The binder covered a mostly helical patch of the Death on curing protein from Stappia, where tryptophan, histidine and tyrosine rings lay alongside charged side chains. It was an antibody Fv, made of a heavy and a light variable domain. All structures and binding effects described here were inferred by computation, and none was measured.

Target sequence: MAEPFWLTVADIDLIVRKVGINYPGHFIEAYPQKRNDLEAAVHRPWHKCMYGGEQDLTVLAADYIYAIGKAHAFSDGNKRVAFLAAKAFLELNYLRLTEPEEGFFAQPIKDLMANEIDTARLAALLAANVAWIDDDEH

Starting design: VH: QVELVQSGAEVKKPGESLKISCKGSGYTFTDFDIGWVRQAPGKGLEWMGEINPGDGSTEYSPSFQGQVTISADKSISTAYLQWSSLKASDTAMYYCARTGPYGSLFDYWGQGTLVTVSS VL: DIALTQPASVSGSPGQSITISCTGTSSDVLNSDYLSWYQQHPGKAPKLMIYEVSERVSGVSNRFSGSKSGNTASLTISGLQAEDEADYYCSSYDFSRKIAVFGGGTKLTVL

Predicted structure:
Amino acid sequence: MAEPFWLTVADIDLIVRKVGINYPGHFIEAYPQKRNDLEAAVHRPWHKCMYGGEQDLTVLAADYIYAIGKAHAFSDGNKRVAFLAAKAFLELNYLRLTEPEEGFFAQPIKDLMANEIDTARLAALLAANVAWIDDDEH
Amino acid sequence: QVELVQSGAEVKKPGESLKISCKGSGYTFTDFDIGWVRQAPGKGLEWMGEINPGDGSTEYSPSFQGQVTISADKSISTAYLQWSSLKASDTAMYYCARTGPYGSLFDYWGQGTLVTVSS
Amino acid sequence: DIALTQPASVSGSPGQSITISCTGTSSDVLNSDYLSWYQQHPGKAPKLMIYEVSERVSGVSNRFSGSKSGNTASLTISGLQAEDEADYYCSSYDFSRKIAVFGGGTKLTVL
């Protein structure tokens, strides 16, 4: 089984800029004192794979959501950035995540941040909503 | 299986030079950093520094900066720790250990190299 | 500078639970939840047990658990067994200075 392709901190920075562009006049600031937390968060799924033995892409994607959301590295939009990171990770690994309806993952992610569900439960919801990307589309 | 094999024990005198080695196998050597950890007899673990074998970049503990040189030869999957002039206080067990490039989490360790420095 | 303080020793009886503490001298070390635990038996190399405060390395018994509260991390070993007798080290990493640190170590004796 080939190792997953991983996000970088630079990829998160690009996601943050893209979110700000989509809402003109709206600016998401990174907290400088949270930079170490963001670094740790972005690399947590790599550790879960390499040290924890996790190979399921949807479990790793759920871990991106949890880690980035909990890091709270930005002035606003932390859960949205976390979700977009997971979506980007899945796409980098040839899986397209499609919400059944707009905002479908908002409540599950909120519940995850409150520890009302775990990453395994969120991973199951992600797995039900992914499809392999055709080589022609990639 | 991931394995780190270190060079054998050394008995040296103060002022002598020394280079010990750590050969990695069972993984892509340049994908991981190699760290060096000292343990003086009966004492705890001390992080000395580490190297990225892919680009040769190094980081040193402030306590060891300028006192040792960490290097690697990626063509033979080997990292090195070397002294230009040993001191009696360098008597210790020296471990190499593998870590991912994102911080220091040492998942595989060598067997250790005992270095004894005495008159 | 960054330092991690551990008790020199702890002890427990078989079947009981024990906790080993690890306290940072600066809150910067424990702010990132980037704390790990290593086990070292006499004459052996250390073994990574716990990473990122509470995550077990694959194959490590669920009798080992990690937690953090404030500037203190804890390793808890439940159902204590004779083979748990070893030295235990916490470790952390400062991403801005790119340095790692080990705690002073704790000797666990199983009575």

Binder residues carry H: or L: for the heavy or light chain and are numbered sequentially along each, rather than by an antibody scheme. Target residues have no prefix.

At the start, the CDR-H3 loop lay against H43, W46, H47 and Y51, while the light chain reached from N36 past R44 to G52. Each mutant was made from, and compared with, the best design so far, called the reference.

## Mutant 1: two tyrosines

H:Y102P/L:Y51T ranked far lower than the starting design. H:Y102 had rested against H43 and W46, with a backbone hydrogen bond to H47, and the framework residue L:Y51 had lain against H47 and Y51. The mutant could not be placed reliably on the target. Losing the rings was a plausible cause, but the replacements could not be judged separately.

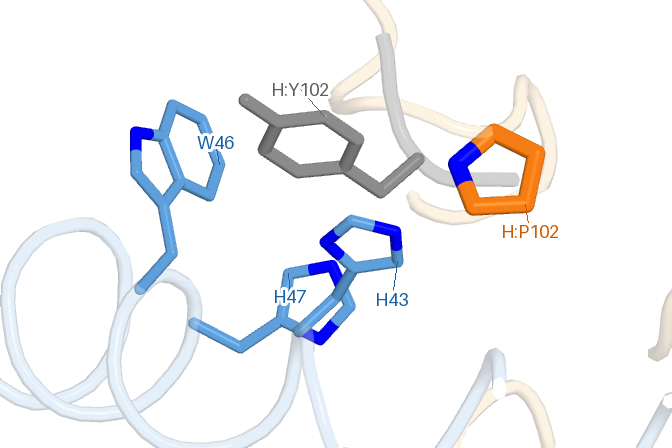
H:Y102P overlaid on the earlier pose near H43, W46 and H47, with the old side chain gray, the new one orange and target residues blue. These views use one predicted model apiece and draw its polar contacts as dashes; the text goes by what most predictions agree on, which may be fewer bonds.

## Mutant 2: a methyl group in CDR-H3

H:G100A was predicted to bind much more weakly. The glycine had made a backbone hydrogen bond to Y51, and with alanine no dependable binding arrangement emerged. The loop may have needed glycine's small size or its unusual freedom of backbone angles.

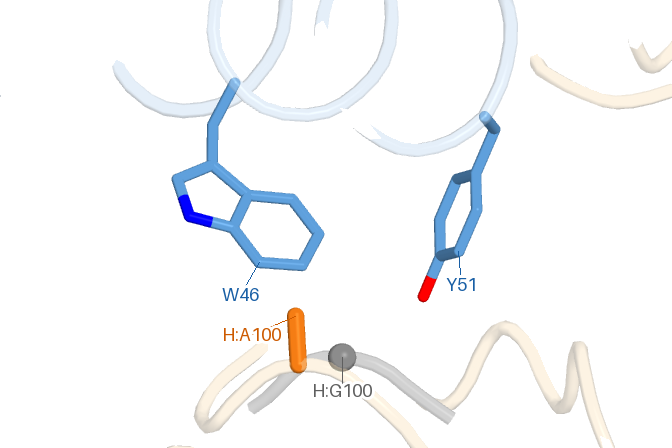
H:G100A beside W46 and Y51.

## Mutant 3: two glycines

For H:G100A/H:G103P, the predicted effect was strongly negative. H:G103 had made no steady target contact, and the mutant's complex was too uncertain to interpret. Since H:G100A alone had a similar outcome, this said little about the proline.

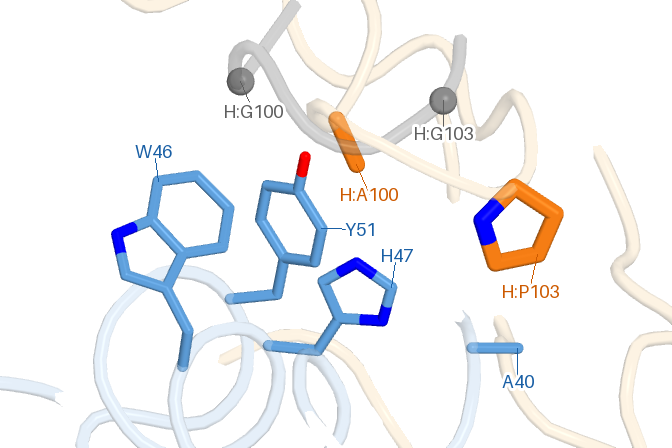
H:G100A/H:G103P with A40, W46, H47 and Y51.

## Mutant 4: CDR-L1 and CDR-L2

L:Y34F/L:E52S ranked higher and became the reference. Without its hydroxyl, L:F34 stayed against H47 but left A40. L:S52 still touched R44, though it gave up the glutamate's salt bridge to R44 and hydrogen bond to H47. Elsewhere, L:Y51 gained contact with K48, and H:L105 lost its backbone hydrogen bond to Y51. These changes, mostly losses, did not explain the gain.

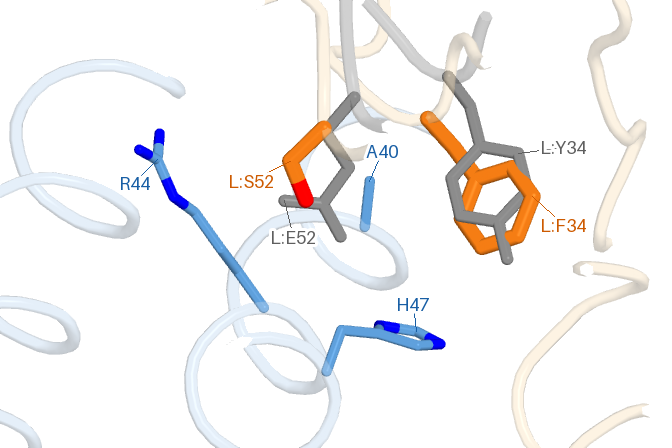
L:Y34F/L:E52S with A40, R44 and H47.

## Mutant 5: a framework hydroxyl

L:Y51F was predicted to bind more tightly and was carried forward. The ring kept its place against H47, K48, Y51 and G52, shedding the hydroxyl's hydrogen bond to the G52 backbone, while L:S58 gained one to the G53 backbone. A hydroxyl must give up water to enter an interface, and perhaps this one did not repay that cost.

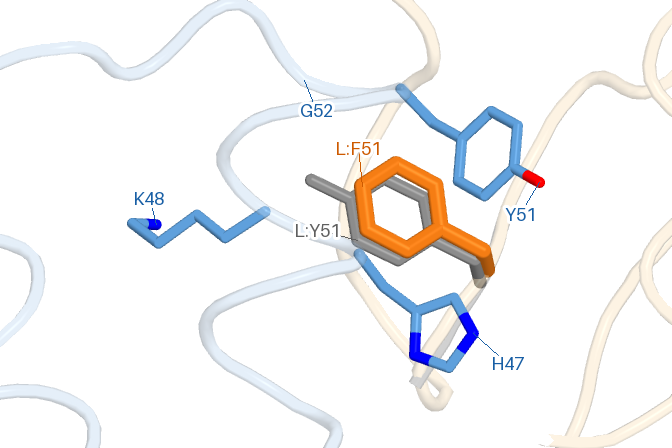
L:Y51F among H47, K48, Y51 and G52.

## Mutant 6: the framework and CDR-L2

L:F51T/L:S58L was expected to be a far weaker binder. It removed the ring that met H47, K48, Y51 and G52, along with a serine that hydrogen-bonded to the backbone from Y51 to G53. No trustworthy complex was obtained, and either replacement could have been responsible.

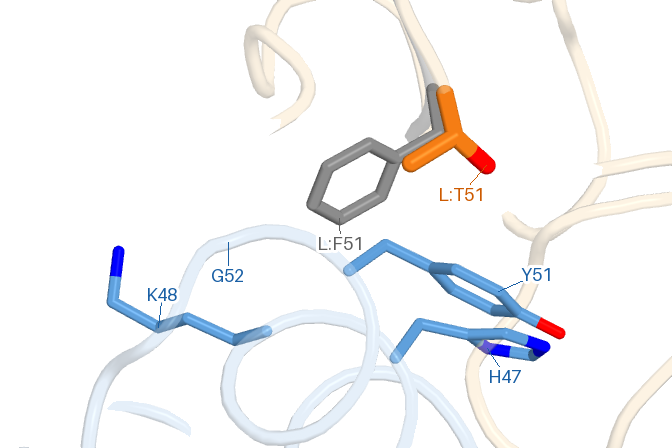
L:F51T overlaid on the earlier pose, with H47, K48, Y51 and G52.

## Mutant 7: exchanging acids

L:E55D/L:D94E ranked about level with the reference and was not kept. The shorter L:D55 still formed salt bridges with R44 and K48, and either acid at L:94 only grazed N36. At L:55, charge seemed to matter more than length.

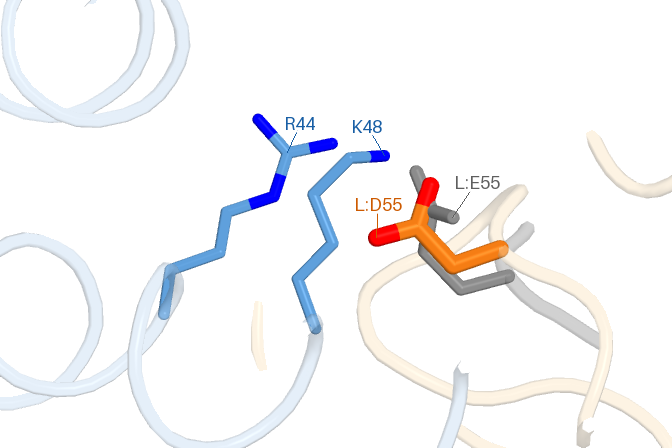
L:E55D with R44 and K48.

## Mutant 8: glutamine in CDR-H3

H:Y102Q was expected to hurt badly. Glutamine still met H43, but lost the W46 contact and the backbone hydrogen bond to H47, and L:S58 let go of G53. This single replacement suggested that tyrosine's broad ring spanned H43 and W46 in a way a flexible polar chain could not.

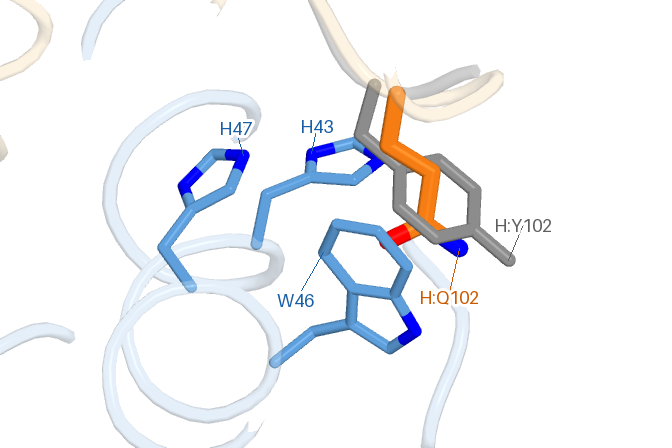
H:Y102Q beside H43, W46 and H47.

## Mutant 9: one glycine out, another in

H:G100R/L:S32G ranked far lower. The arginine reached W46 and formed a salt bridge with E3, but the glycine's backbone bond to Y51 disappeared. H:P101 also left W46, and H:Y102 lost its bond to H47. L:G32 kept a backbone bond to D37 while losing contact with N36. The new salt bridge apparently could not offset a disturbed CDR-H3.

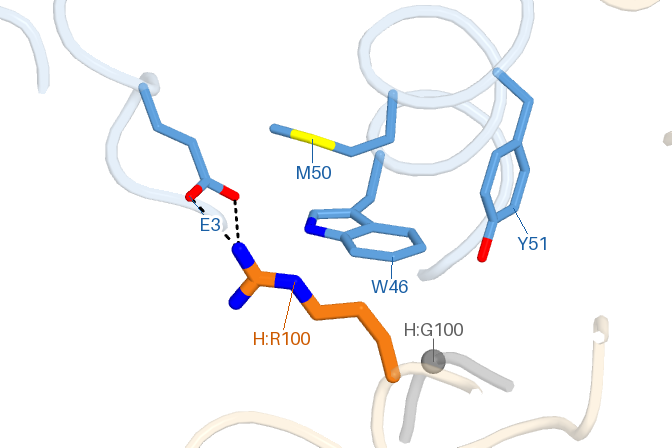
H:G100R with E3, W46, M50 and Y51.

## Mutant 10: two added rings

The predicted effect of H:G103F/L:D33Y was negative. H:F103 found new contacts with H43 and H47, but L:Y33 merely brushed D37, where the aspartate had formed a salt bridge with R44. Hydrogen bonds from L:S58 to G52 and G53, and from L:F95 to N36, also went. The polar losses may have outweighed the added packing.

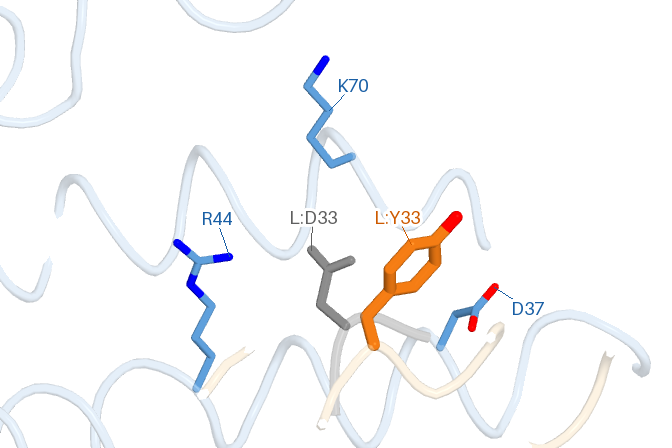
L:D33Y with D37, R44 and K70.

## Mutant 11: leucine in CDR-H1

H:F32L was predicted to bind more weakly. Leucine sat against W46, which the phenylalanine had only skimmed in the reference, yet L:S58 lost its bonds to G52 and G53. The local contact did not account for the result.

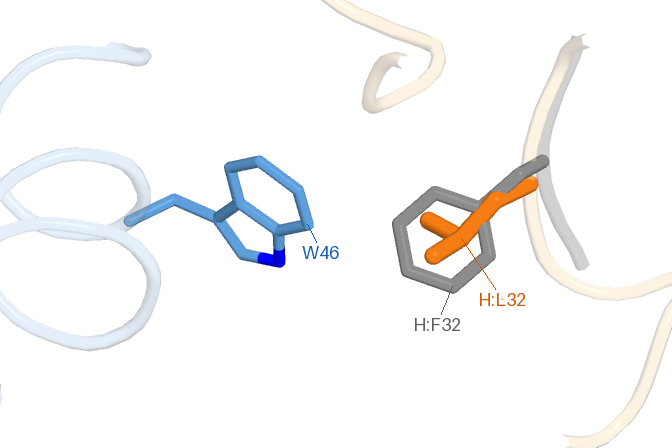
H:F32L next to W46.

## Mutant 12: isoleucine and arginine

H:L105I/L:N31R was expected to be a stronger binder and became the new reference. Isoleucine kept leucine's contacts with H47 and Y51 and restored the backbone hydrogen bond to Y51. Where asparagine had hardly reached D37, the longer, positive L:R31 formed a salt bridge with it and hydrogen-bonded to the Q33 backbone. Either replacement could have supplied the benefit, which came despite lost bonds from L:S58 to G53 and L:F95 to N36.

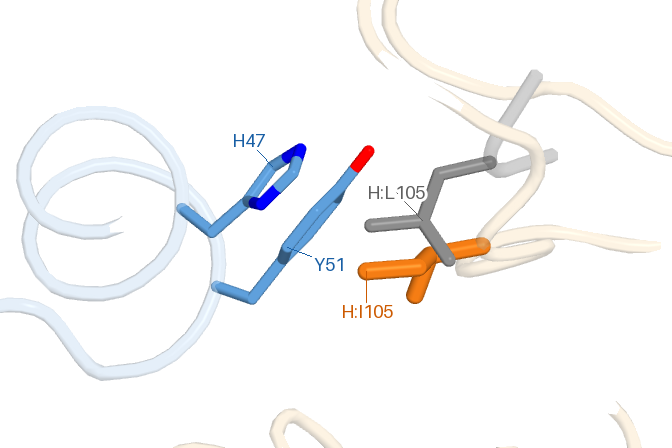
H:L105I with H47 and Y51.

## Mutant 13: serine and phenylalanine

H:Y102S/L:D33F ranked far below the reference. Like glutamine before it, H:S102 touched H43 but lost W46 and the bond to H47. L:F33 lay against R44 but could not pair with its charge. New contacts from H:F32 to W46 and L:F34 to A40 evidently did not compensate.

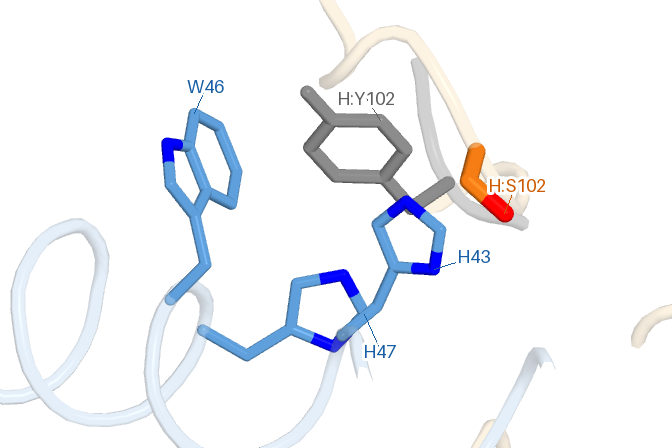
H:Y102S beside H43, W46 and H47.

## Mutant 14: tyrosines around H47 and Y51

H:I105Y/L:F51Y was predicted to bind far more weakly. H:Y105 preserved isoleucine's contacts, and L:Y51 hydrogen-bonded to the G52 backbone again. Farther away, L:R31 lost its salt bridge with D37 and L:F95 left N36 and A40, although L:S32 and L:F34 gained contacts. The extra bulk may have shifted the light chain.

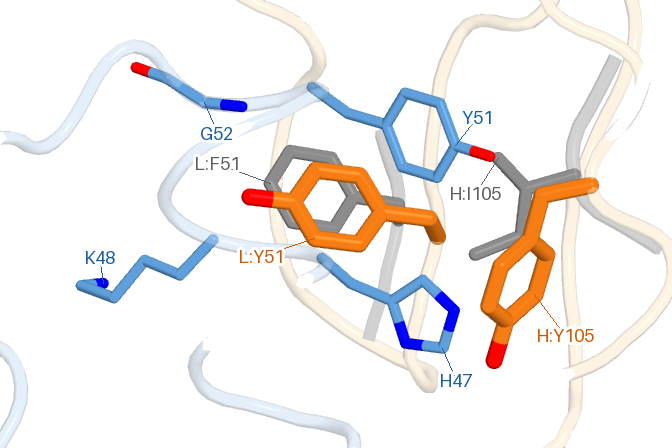
H:I105Y/L:F51Y with H47, K48, Y51 and G52.

## Mutant 15: the framework tyrosine alone

L:F51Y by itself ranked lower. The ring kept its contacts and regained the hydrogen bond to G52, so, as in mutant 5, that bond seemed not to be worth its cost. The drop was smaller than in mutant 14, suggesting that H:I105Y had added a penalty there.

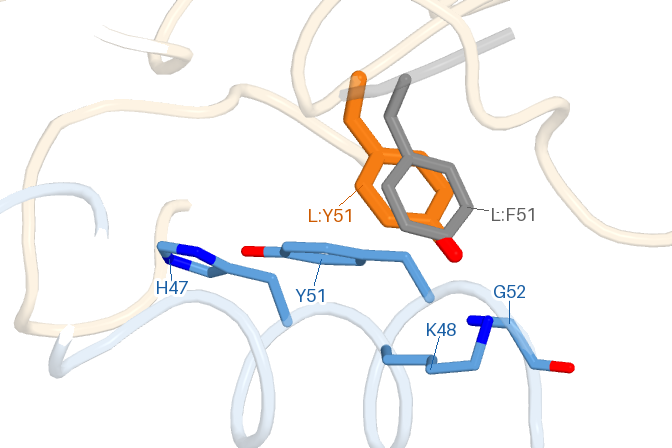
L:F51Y among H47, K48, Y51 and G52.

## Mutant 16: tryptophan and leucine in CDR-H3

H:T99W/H:Y102L had a strongly negative predicted effect. The binder was modelled in a different position. H:T99 had lightly touched Y51, whereas H:W99 lay against K18 and bonded to its backbone. H:L102 traded the tyrosine's hold on H43, W46 and H47 for faint contact with G20, I21 and N22. The altered loop probably no longer suited the original site.

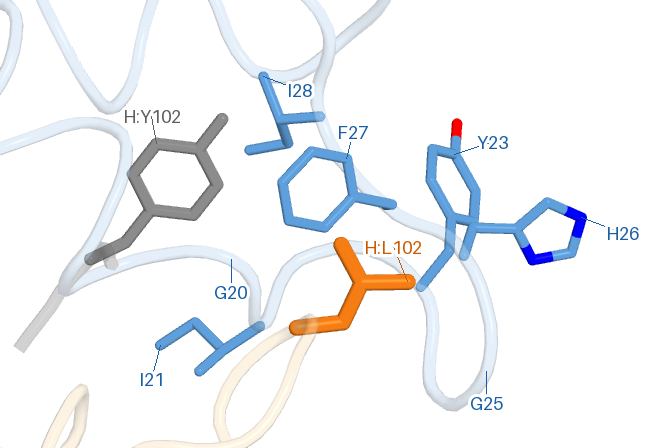
H:Y102L with the old binder overlaid on the new pose, near G20, I21, Y23 and G25 to I28.

## The final design

The best design was mutant 12, carrying H:L105I/L:N31R/L:Y34F/L:Y51F/L:E52S. It ranked far higher than the start, and its interface was predicted with confidence.

Final sequence: VH: QVELVQSGAEVKKPGESLKISCKGSGYTFTDFDIGWVRQAPGKGLEWMGEINPGDGSTEYSPSFQGQVTISADKSISTAYLQWSSLKASDTAMYYCARTGPYGSIFDYWGQGTLVTVSS VL: DIALTQPASVSGSPGQSITISCTGTSSDVLRSDFLSWYQQHPGKAPKLMIFSVSERVSGVSNRFSGSKSGNTASLTISGLQAEDEADYYCSSYDFSRKIAVFGGGTKLTVL

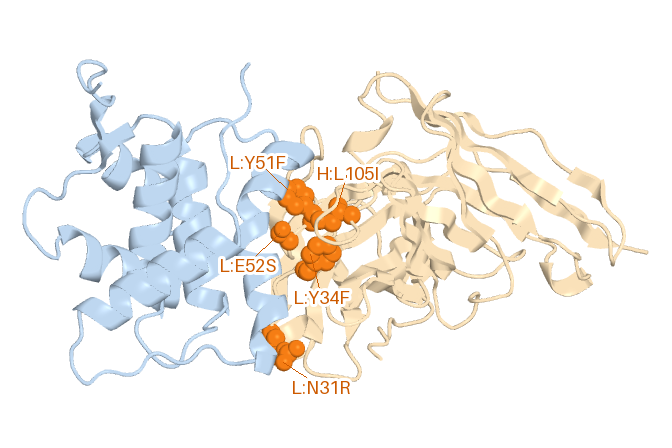
The whole final complex, with the target pale blue, the binder pale orange and side chains that differ from the start as orange spheres.

## What this target wants

The predictions favored a close fit around H43, W46, H47 and Y51, with glycine at H:100, tyrosine at H:102 and phenylalanine at L:51 and H:32. Single replacements supported each choice. Isoleucine at H:105, arginine at L:31, phenylalanine at L:34 and serine at L:52 were favored too, though only tested in pairs.

Around that core, the favored design matched charges, with L:R31 facing D37, L:D33 facing R44, and an acid at L:55 facing R44 and K48. L:S58 held the backbone of Y51.

The predictions argued against adding a side chain at H:100, removing the ring at H:102 or restoring the hydroxyl at L:51. Paired replacements also cast doubt on threonine at L:51, tyrosine at H:105 and aromatic residues at L:33. An extra hydrogen bond or salt bridge was not enough to predict tighter binding, especially when the existing CDR-H3 contacts were lost.